# Mutations in a minibinder against thioredoxin

The target was thioredoxin from a Lentimicrobiaceae bacterium.

Target sequence: MKKIFVLVLTAIMLASCGGSKKEKSANNTQQENAVEDNTYVKSLDYKTFVKKVWDIERYPDSFAYQGKLPCIIDFYADWCGPCKKVAPIMEEMAQKYEDEIIVYKVNVDKEQKLPTIFKVRNIPTVFFFPTDGQPLSQVGALSKEEYENLINKHLIK

Starting binder sequence: PDEEFERLIKEAKEAGLSKFDIYLFQNAYFNIPEYGEDAEEMKKRQKEFVREEIEKARKRRAQ

Co-folded model of the target and the binder:
Amino acid sequence: MKKIFVLVLTAIMLASCGGSKKEKSANNTQQENAVEDNTYVKSLDYKTFVKKVWDIERYPDSFAYQGKLPCIIDFYADWCGPCKKVAPIMEEMAQKYEDEIIVYKVNVDKEQKLPTIFKVRNIPTVFFFPTDGQPLSQVGALSKEEYENLINKHLIK
Amino acid sequence: PDEEFERLIKEAKEAGLSKFDIYLFQNAYFNIPEYGEDAEEMKKRQKEFVREEIEKARKRRAQ
Repeated sequence: MKKIFVLVLTAIMLASCGGSKKEKSANNTQQENAVEDNTYVKSLDYKTFVKKVWDIERYPDSFAYQGKLPCIIDFYADWCGPCKKVAPIMEEMAQKYEDEIIVYKVNVDKEQKLPTIFKVRNIPTVFFFPTDGQPLSQVGALSKEEYENLINKHLIK
Repeated sequence: PDEEFERLIKEAKEAGLSKFDIYLFQNAYFNIPEYGEDAEEMKKRQKEFVREEIEKARKRRAQ
């Protein structure tokens, strides 16, 4: 009784309602309107961009991707209605493709150098950066299926 | 509709915008979803943006 039933800990089974243990509980809490609470999408500023995506200060004349994984950059603003539809899709893609891609976001009102570098006028605009080749931009809000097709076509394979 | 955009791209090249800038303009313009309710407005804004960038580049060269 001491060992087995204590280990069975019906309480552990209750905690394992989350199967994925702590992560699953946290995910549940996070999916309630808790924007940016435990996000898989990373905010990006110019300094981090130079270090992780393209050292434009060293190679200003032509795009040169330096990331180890493909990435996505979501250009948005807080006032942008369609951007609010894209944001949860990007969180889902970042989670689903964890370890295969990195998903960034850039608030164009708070970080103005990156939109200028990438000639972003319309938002949302989502850029797809393969590890080799030129980035692809997609203007406007797409469906989850369309974004996933772009990821599979241009980033993973 | 492509005629105006093609003229803008030619003007942008002549104004000295980089090959990457030209690529970005073309990529953004041709990837606006045709089925979107705002597609024509986004295309207009994209062309206006290209014109603004051409003007900035011309002013830099004239200086």

All structures and changes in binding described here were predicted computationally, and none was measured in the lab.

## Phe20→Tyr + Leu24→Glu

This mutant ranked far worse than the starting design and could not be placed reliably on the target. In the binder's second helix, Phe20 had nestled among target Trp54, Phe63, Phe118, Gln134 and Pro135, while Leu24 lay against target Phe118, Lys119 and Phe127. Burying a hydroxyl and a carboxylate in this largely hydrophobic patch was probably costly, though their effects were not separated.

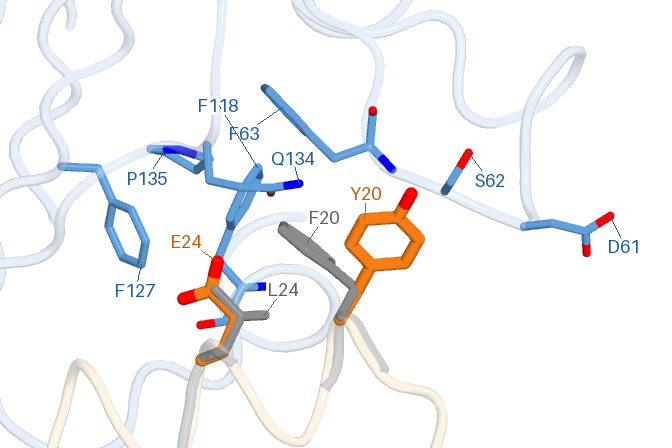
Phe20→Tyr + Leu24→Glu overlaid on the earlier pose near target Phe63, Phe118 and Phe127, with old side chains gray, new ones orange and target residues blue. Here and below, any dashes link polar atoms that lie close in one sampled model; the discussion ignores those that don't recur across predictions.

## Phe49→Gln

Phe49→Gln was predicted to be tolerated, with no gain, so the starting design remained the running best. Like the ring it replaced in the third helix, the glutamine rested against target Lys119 and Arg121, and it added a hydrogen bond to the Lys119 backbone. Binder Arg45 gained contact with target Arg121, but binder Glu53 lost its salt bridge to target Lys119, so the changes may have cancelled out.

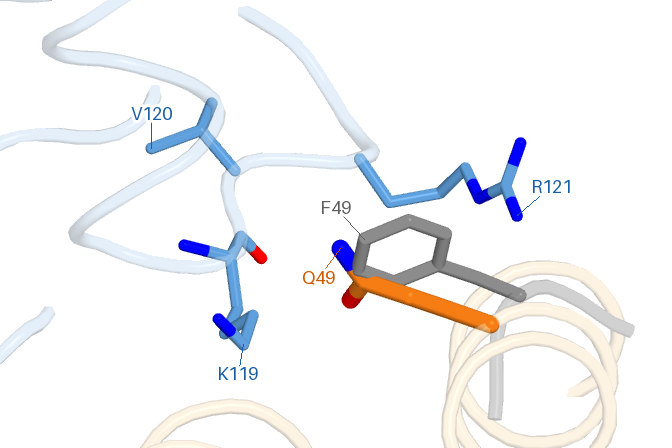
Phe49→Gln beside target Lys119, Val120 and Arg121.

## Asn27→Ala

The modelled interface deteriorated with Asn27→Ala. The asparagine, in the second helix, had contacted target Leu136 and Ser137 and hydrogen-bonded to both the backbone and side chain of the serine. Alanine only grazed Ser137, and the missing amide is the likely reason for the decline.

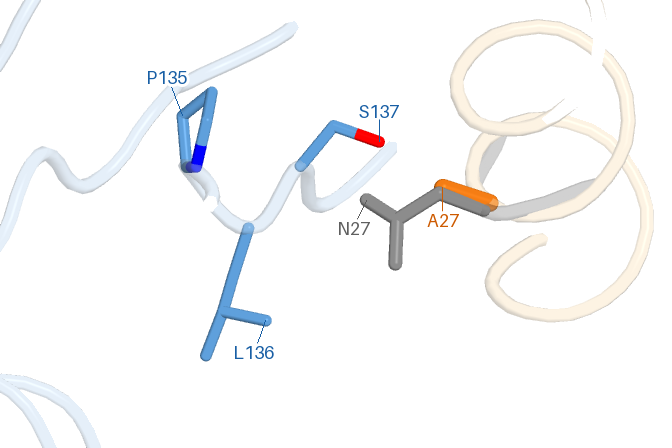
Asn27→Ala with target Pro135, Leu136 and Ser137.

## Ala28→Val + Gln46→Leu

This pair underperformed the running best in silico by a wide margin. Binder Ala28 had lightly touched target Ser137 and Val139, as binder Gln46 had target Arg121 and Asn122, but neither replacement held a consistent contact. The binder shifted, bringing its Ser18 and Lys19 to target Asp61 and breaking the bond from its Asn27 to the target Ser137 backbone. Branched valine may have fitted poorly, although the leucine could also have contributed.

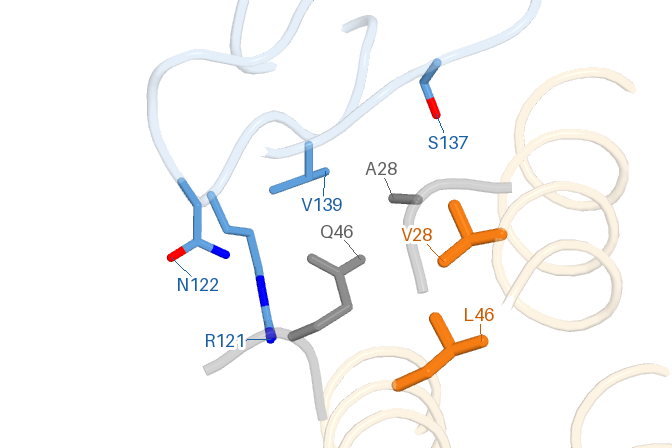
Ala28→Val + Gln46→Leu near target Arg121, Asn122, Ser137 and Val139.

## Phe25→Gln + Tyr35→Glu

Together, these mutations were predicted to be severely damaging, and no dependable binding mode emerged. Binder Phe25 had leaned on target Lys119, and Tyr35, in a binder loop, had hydrogen-bonded to target Glu146. Glutamate could repel that acidic partner, and glutamine offers the lysine's aliphatic stem less nonpolar surface, so either or both may have been responsible.

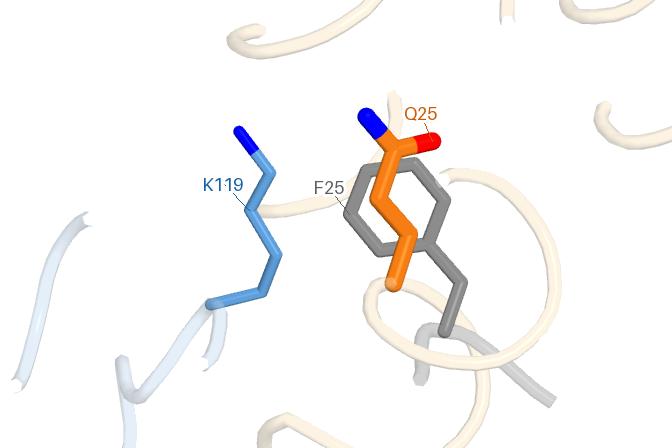
Phe25→Gln superimposed on the earlier pose beside target Lys119.

## Gln46→Met

Gln46→Met ranked level with the running best and was not kept. The glutamine had skimmed target Arg121 and Asn122 from the third helix, whereas methionine skimmed only Asn122, and binder Arg45 gained contact with Arg121. This peripheral position apparently did not need an amide.

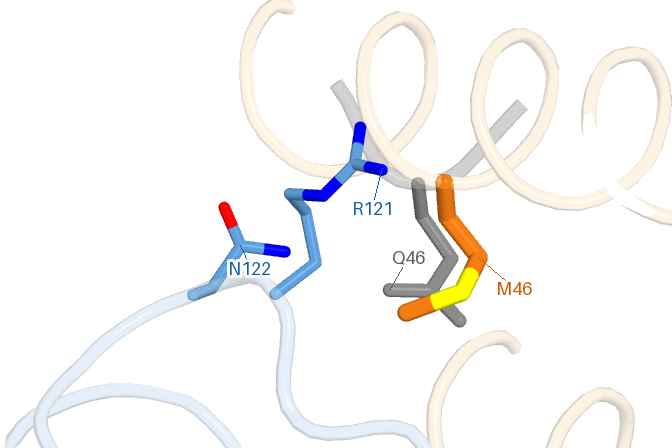
Gln46→Met next to target Arg121 and Asn122.

## Leu24→Lys

Leu24→Lys was expected to reduce affinity sharply, and the binder's placement became uncertain. The mutation put a charge where leucine had met target Phe118, Phe127 and Lys119. As with the earlier glutamate, the cost of taking a charged group out of water is a plausible cause, here perhaps compounded by repulsion from target Lys119.

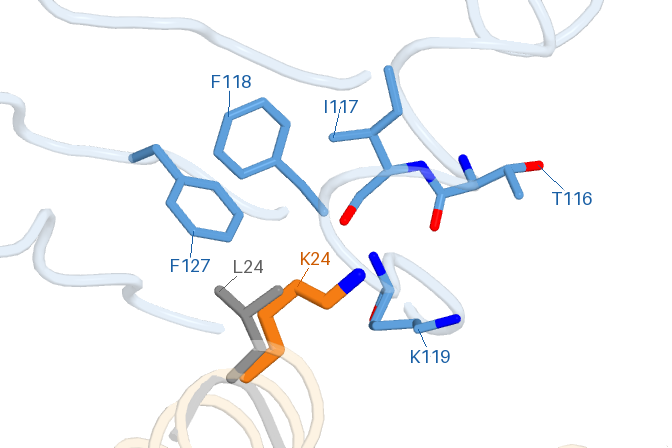
Leu24→Lys overlaid on the earlier pose among target Phe118, Lys119 and Phe127.

## Phe20→His + Arg45→Lys

The modelled interface deteriorated greatly in this mutant, leaving no well-defined complex. Histidine is smaller and more polar than phenylalanine, and probably a poorer match for target Trp54, Phe63 and Phe118. Binder Arg45 had made only glancing contact with target Arg121 and Asn122, which points toward position 20 as the cause without proving it.

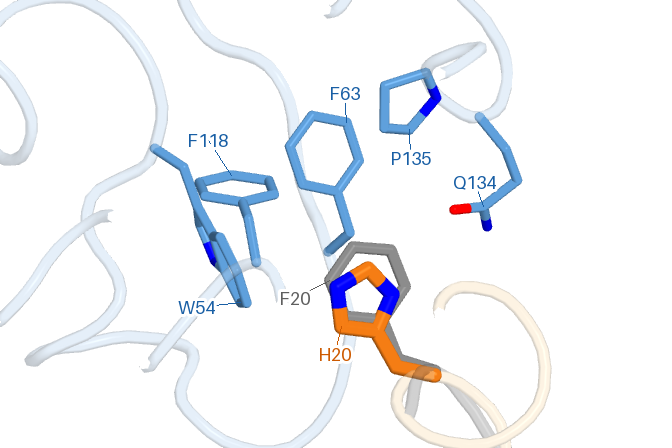
Phe20→His placed on the earlier pose with target Trp54, Phe63, Phe118 and Pro135.

## Leu24→Phe + Phe30→Arg

This combination was predicted to be neutral and was not carried forward. Binder Phe24 retained the leucine's partners and also reached target Phe63 and Ile117, while binder Gln46 gained a hydrogen bond to target Asn122. However, binder Phe20 exchanged target Phe118, Gln134 and Pro135 for Asp61 and Ser62, suggesting that the larger ring gained ground at its neighbor's expense. Binder position 30 made no lasting target contact with either side chain.

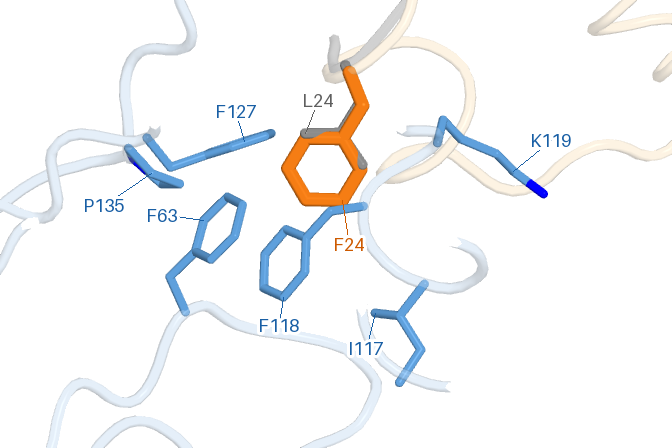
Leu24→Phe among target Phe63, Ile117, Phe118, Lys119 and Phe127.

## Pro33→Lys

Pro33→Lys outperformed the starting design in silico and became the running best. The loop proline had only brushed target Gln138, Val139 and Leu142. Lysine lay against Leu142, formed a backbone-to-backbone hydrogen bond with Val139 and bonded to the backbone of target Ala141. Binder Asn31 also gained a main-chain bond to Val139. Proline lacks an amide hydrogen and restricts the chain, so its removal may have mattered more than the new charge.

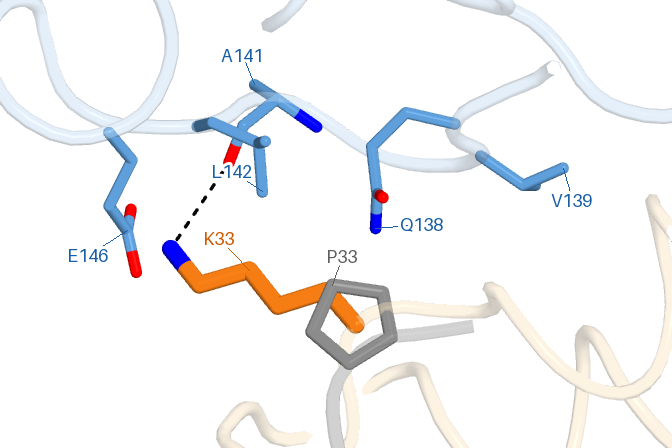
Pro33→Lys alongside target Gln138, Val139, Ala141 and Leu142.

## Arg45→Leu

Arg45→Leu ranked worse than the running best, in which the arginine hydrogen-bonded to target Asn122. Leucine scarcely reached that residue, and the backbone of binder Met42 lost its own bond to it. The main-chain bonds from binder Asn31 and Lys33 to target Val139 also disappeared, suggesting that this part of the third helix helped to position the loop.

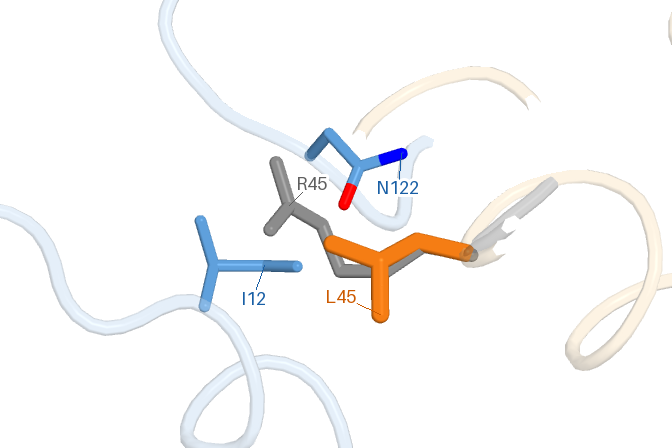
Arg45→Leu near target Asn122, with the old binder overlaid on the new pose.

## Leu24→Tyr

Leu24→Tyr was predicted to be strongly damaging. Tyrosine still met target Phe118, Lys119 and Phe127, and binder Asp21 gained a salt bridge to Lys119, but binder Phe20 left target Phe118 and Pro135 for Asp61 and Ser62. A similar rearrangement had been tolerated in the mutant carrying Phe24, so the contacts alone do not explain the drop. The hydroxyl may have been unfavorable in this nonpolar site.

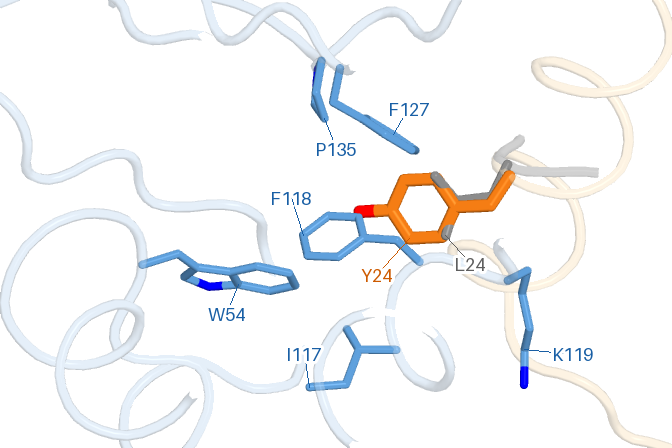
Leu24→Tyr with target Trp54, Phe118, Lys119 and Phe127.

## Phe25→Leu

The modelled interface improved with Phe25→Leu, which joined Lys33 in the running best. Leucine preserved the second helix's contact with target Lys119, and binder Glu53 now also lay against that lysine. A smaller hydrophobic side chain may have let the two helices fit around it more closely.

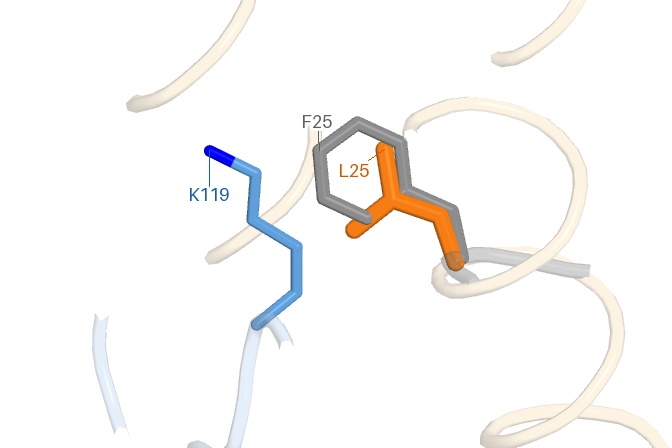
Phe25→Leu beside target Lys119.

## Ala28→Trp

A large reduction in affinity was expected from Ala28→Trp. Where alanine had just reached target Ser137 and Val139, tryptophan contacted target Lys119, Val120, Thr125 and Val139 and hydrogen-bonded to the Phe118 backbone. Yet binder Phe20, Asn27 and Asn31 lost contact with target Gln134, Leu136 and Gln138, respectively, while binder residues 18 to 20 engaged target Asp61. The resemblance to the Val28 mutant suggests that bulk here levers the helix away from the target's strand.

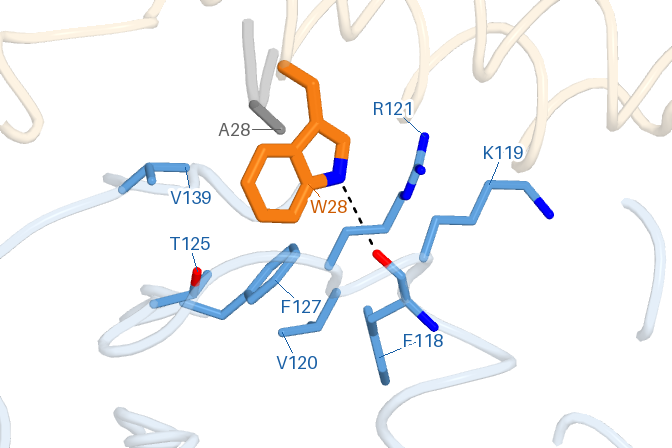
Ala28→Trp among target Phe118, Lys119, Val120, Thr125 and Val139.

## Met42→Leu

This mutant underperformed the running best in silico. Met42, in the binder's third helix, had touched target Asn122 and Gly140 and bonded to Asn122 through its backbone. Leucine kept only the packing against Asn122. Binder Arg45 lost its bond to that residue too, and binder Asn31 and Lys33 lost theirs to target Val139. Methionine's longer, unbranched side chain probably suited this space better.

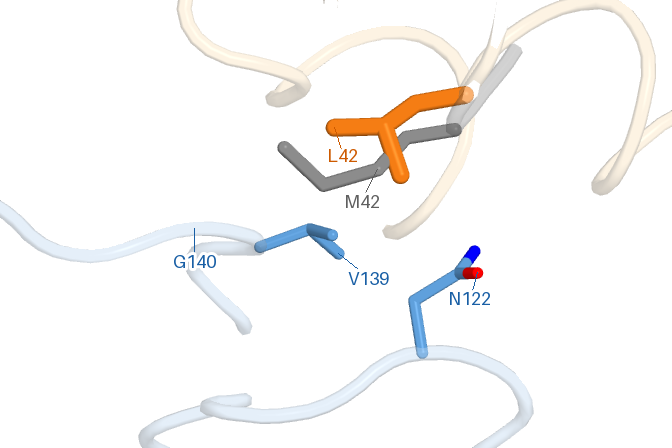
Met42→Leu near target Asn122, Val139 and Gly140.

## Arg45→Asp + Phe49→Gln

The pair ranked worse than the running best. Binder Asp45 maintained a hydrogen bond to target Asn122 and added a salt bridge to target Arg121, while binder Gln49 again bonded to the target Lys119 backbone. Binder Met42, however, lost its bond to Asn122 and its contact with target Gly140. Aspartate is the likelier cause, since Gln49 alone had been tolerated, albeit in the starting design.

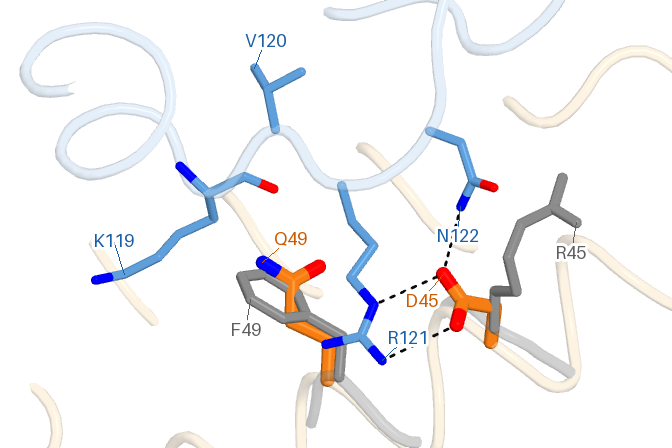
Arg45→Asp + Phe49→Gln with target Lys119, Arg121 and Asn122.

## Lys33→Tyr + Phe49→Ile

Predicted affinity was essentially unchanged by these mutations, and neither was kept. Binder Tyr33 preserved the main-chain bond to target Val139 and the contact with Leu142, but hydrogen-bonded to target Glu146 in place of Ala141. Binder Ile49 touched target Arg121, as Arg45 now did, but no longer reached target Lys119. The result was consistent with the backbone at position 33 mattering more than its side chain.

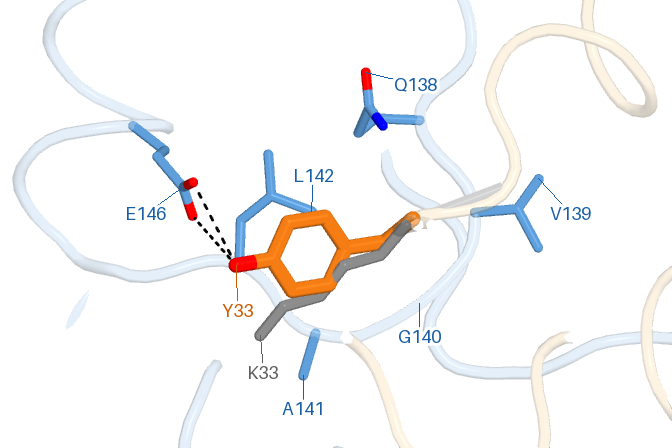
Lys33→Tyr alongside target Val139, Ala141, Leu142 and Glu146.

## Tyr29→Phe + Phe49→Leu

This pair was predicted to be advantageous, and both mutations entered the running best. Binder position 29 had no persistent target contact before or after, and binder Leu49 rested against target Lys119 and Arg121 just as phenylalanine had. The contacts do not explain the gain, and neither mutation can be credited alone.

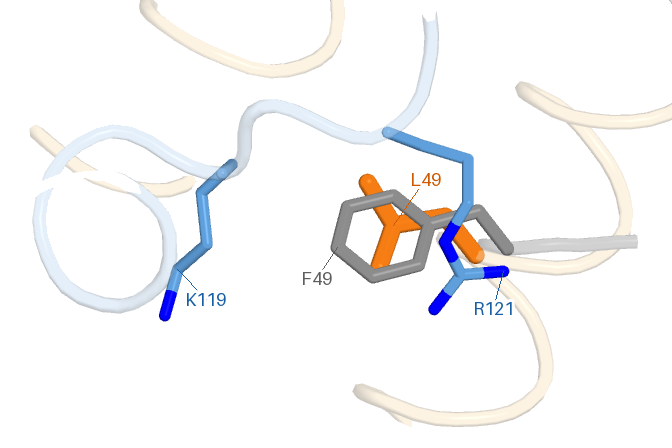
Phe49→Leu beside target Lys119 and Arg121.

## Arg61→Ala

Arg61→Ala left the ranking about where it was and was not adopted. Neither side chain engaged the target from this position near the end of the binder's third helix, which probably explains the indifference.

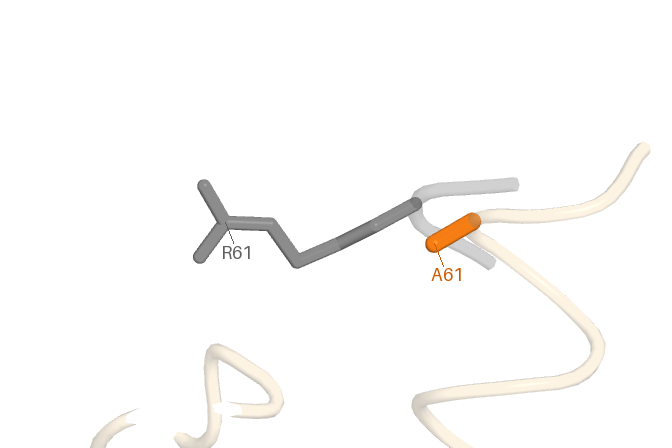
Arg61→Ala, with no target residue near enough to be drawn.

## The final design

The best design overall carried Phe25→Leu + Tyr29→Phe + Pro33→Lys + Phe49→Leu. It ranked far better than the starting design, and its interface was predicted with confidence.

Final binder sequence: PDEEFERLIKEAKEAGLSKFDIYLLQNAFFNIKEYGEDAEEMKKRQKELVREEIEKARKRRAQ

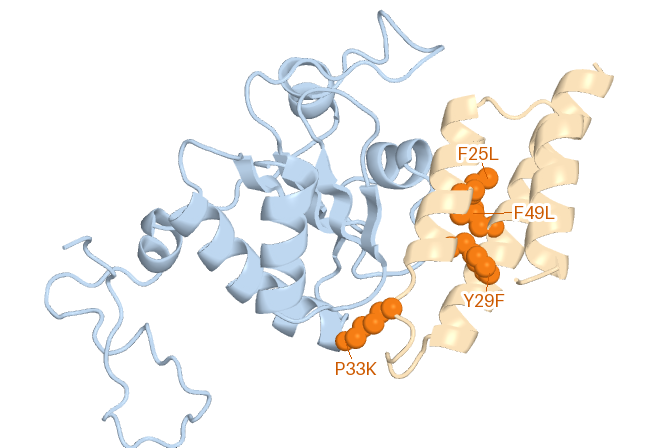
The final complex, with the target pale blue, the binder pale orange and side chains that differ from the start as orange spheres.

## What this target wants from a binder

The predictions favored nonpolar side chains on the target's aromatic patch of Trp54, Phe63, Phe118 and Phe127, supplied by binder Phe20 and Leu24. Along target Pro135 to Ala141, they favored hydrogen bonds to the backbone, made by binder Tyr23, Asn27, Asn31 and a non-proline residue at 33, such as lysine. Binder Tyr35 added a bond to target Glu146.

Around target Lys119 and Arg121, the preferred binder had leucines at 25 and 49, with Asp21, Glu52 and Glu53 forming salt bridges, although position 49 accepted several side chains. Target Asn122 was best served by binder Met42 and Arg45.

The predictions argued against charge or tyrosine at binder position 24, bulk at 28, removal of the Asn27 amide, and leucine at 42 or 45. More polar rings at 20 and acidic residues at 35 or 45 were also suspect, but were tried only in pairs. Extra contacts brought no predicted benefit when they displaced Phe20 or pulled the binder from the target's strand.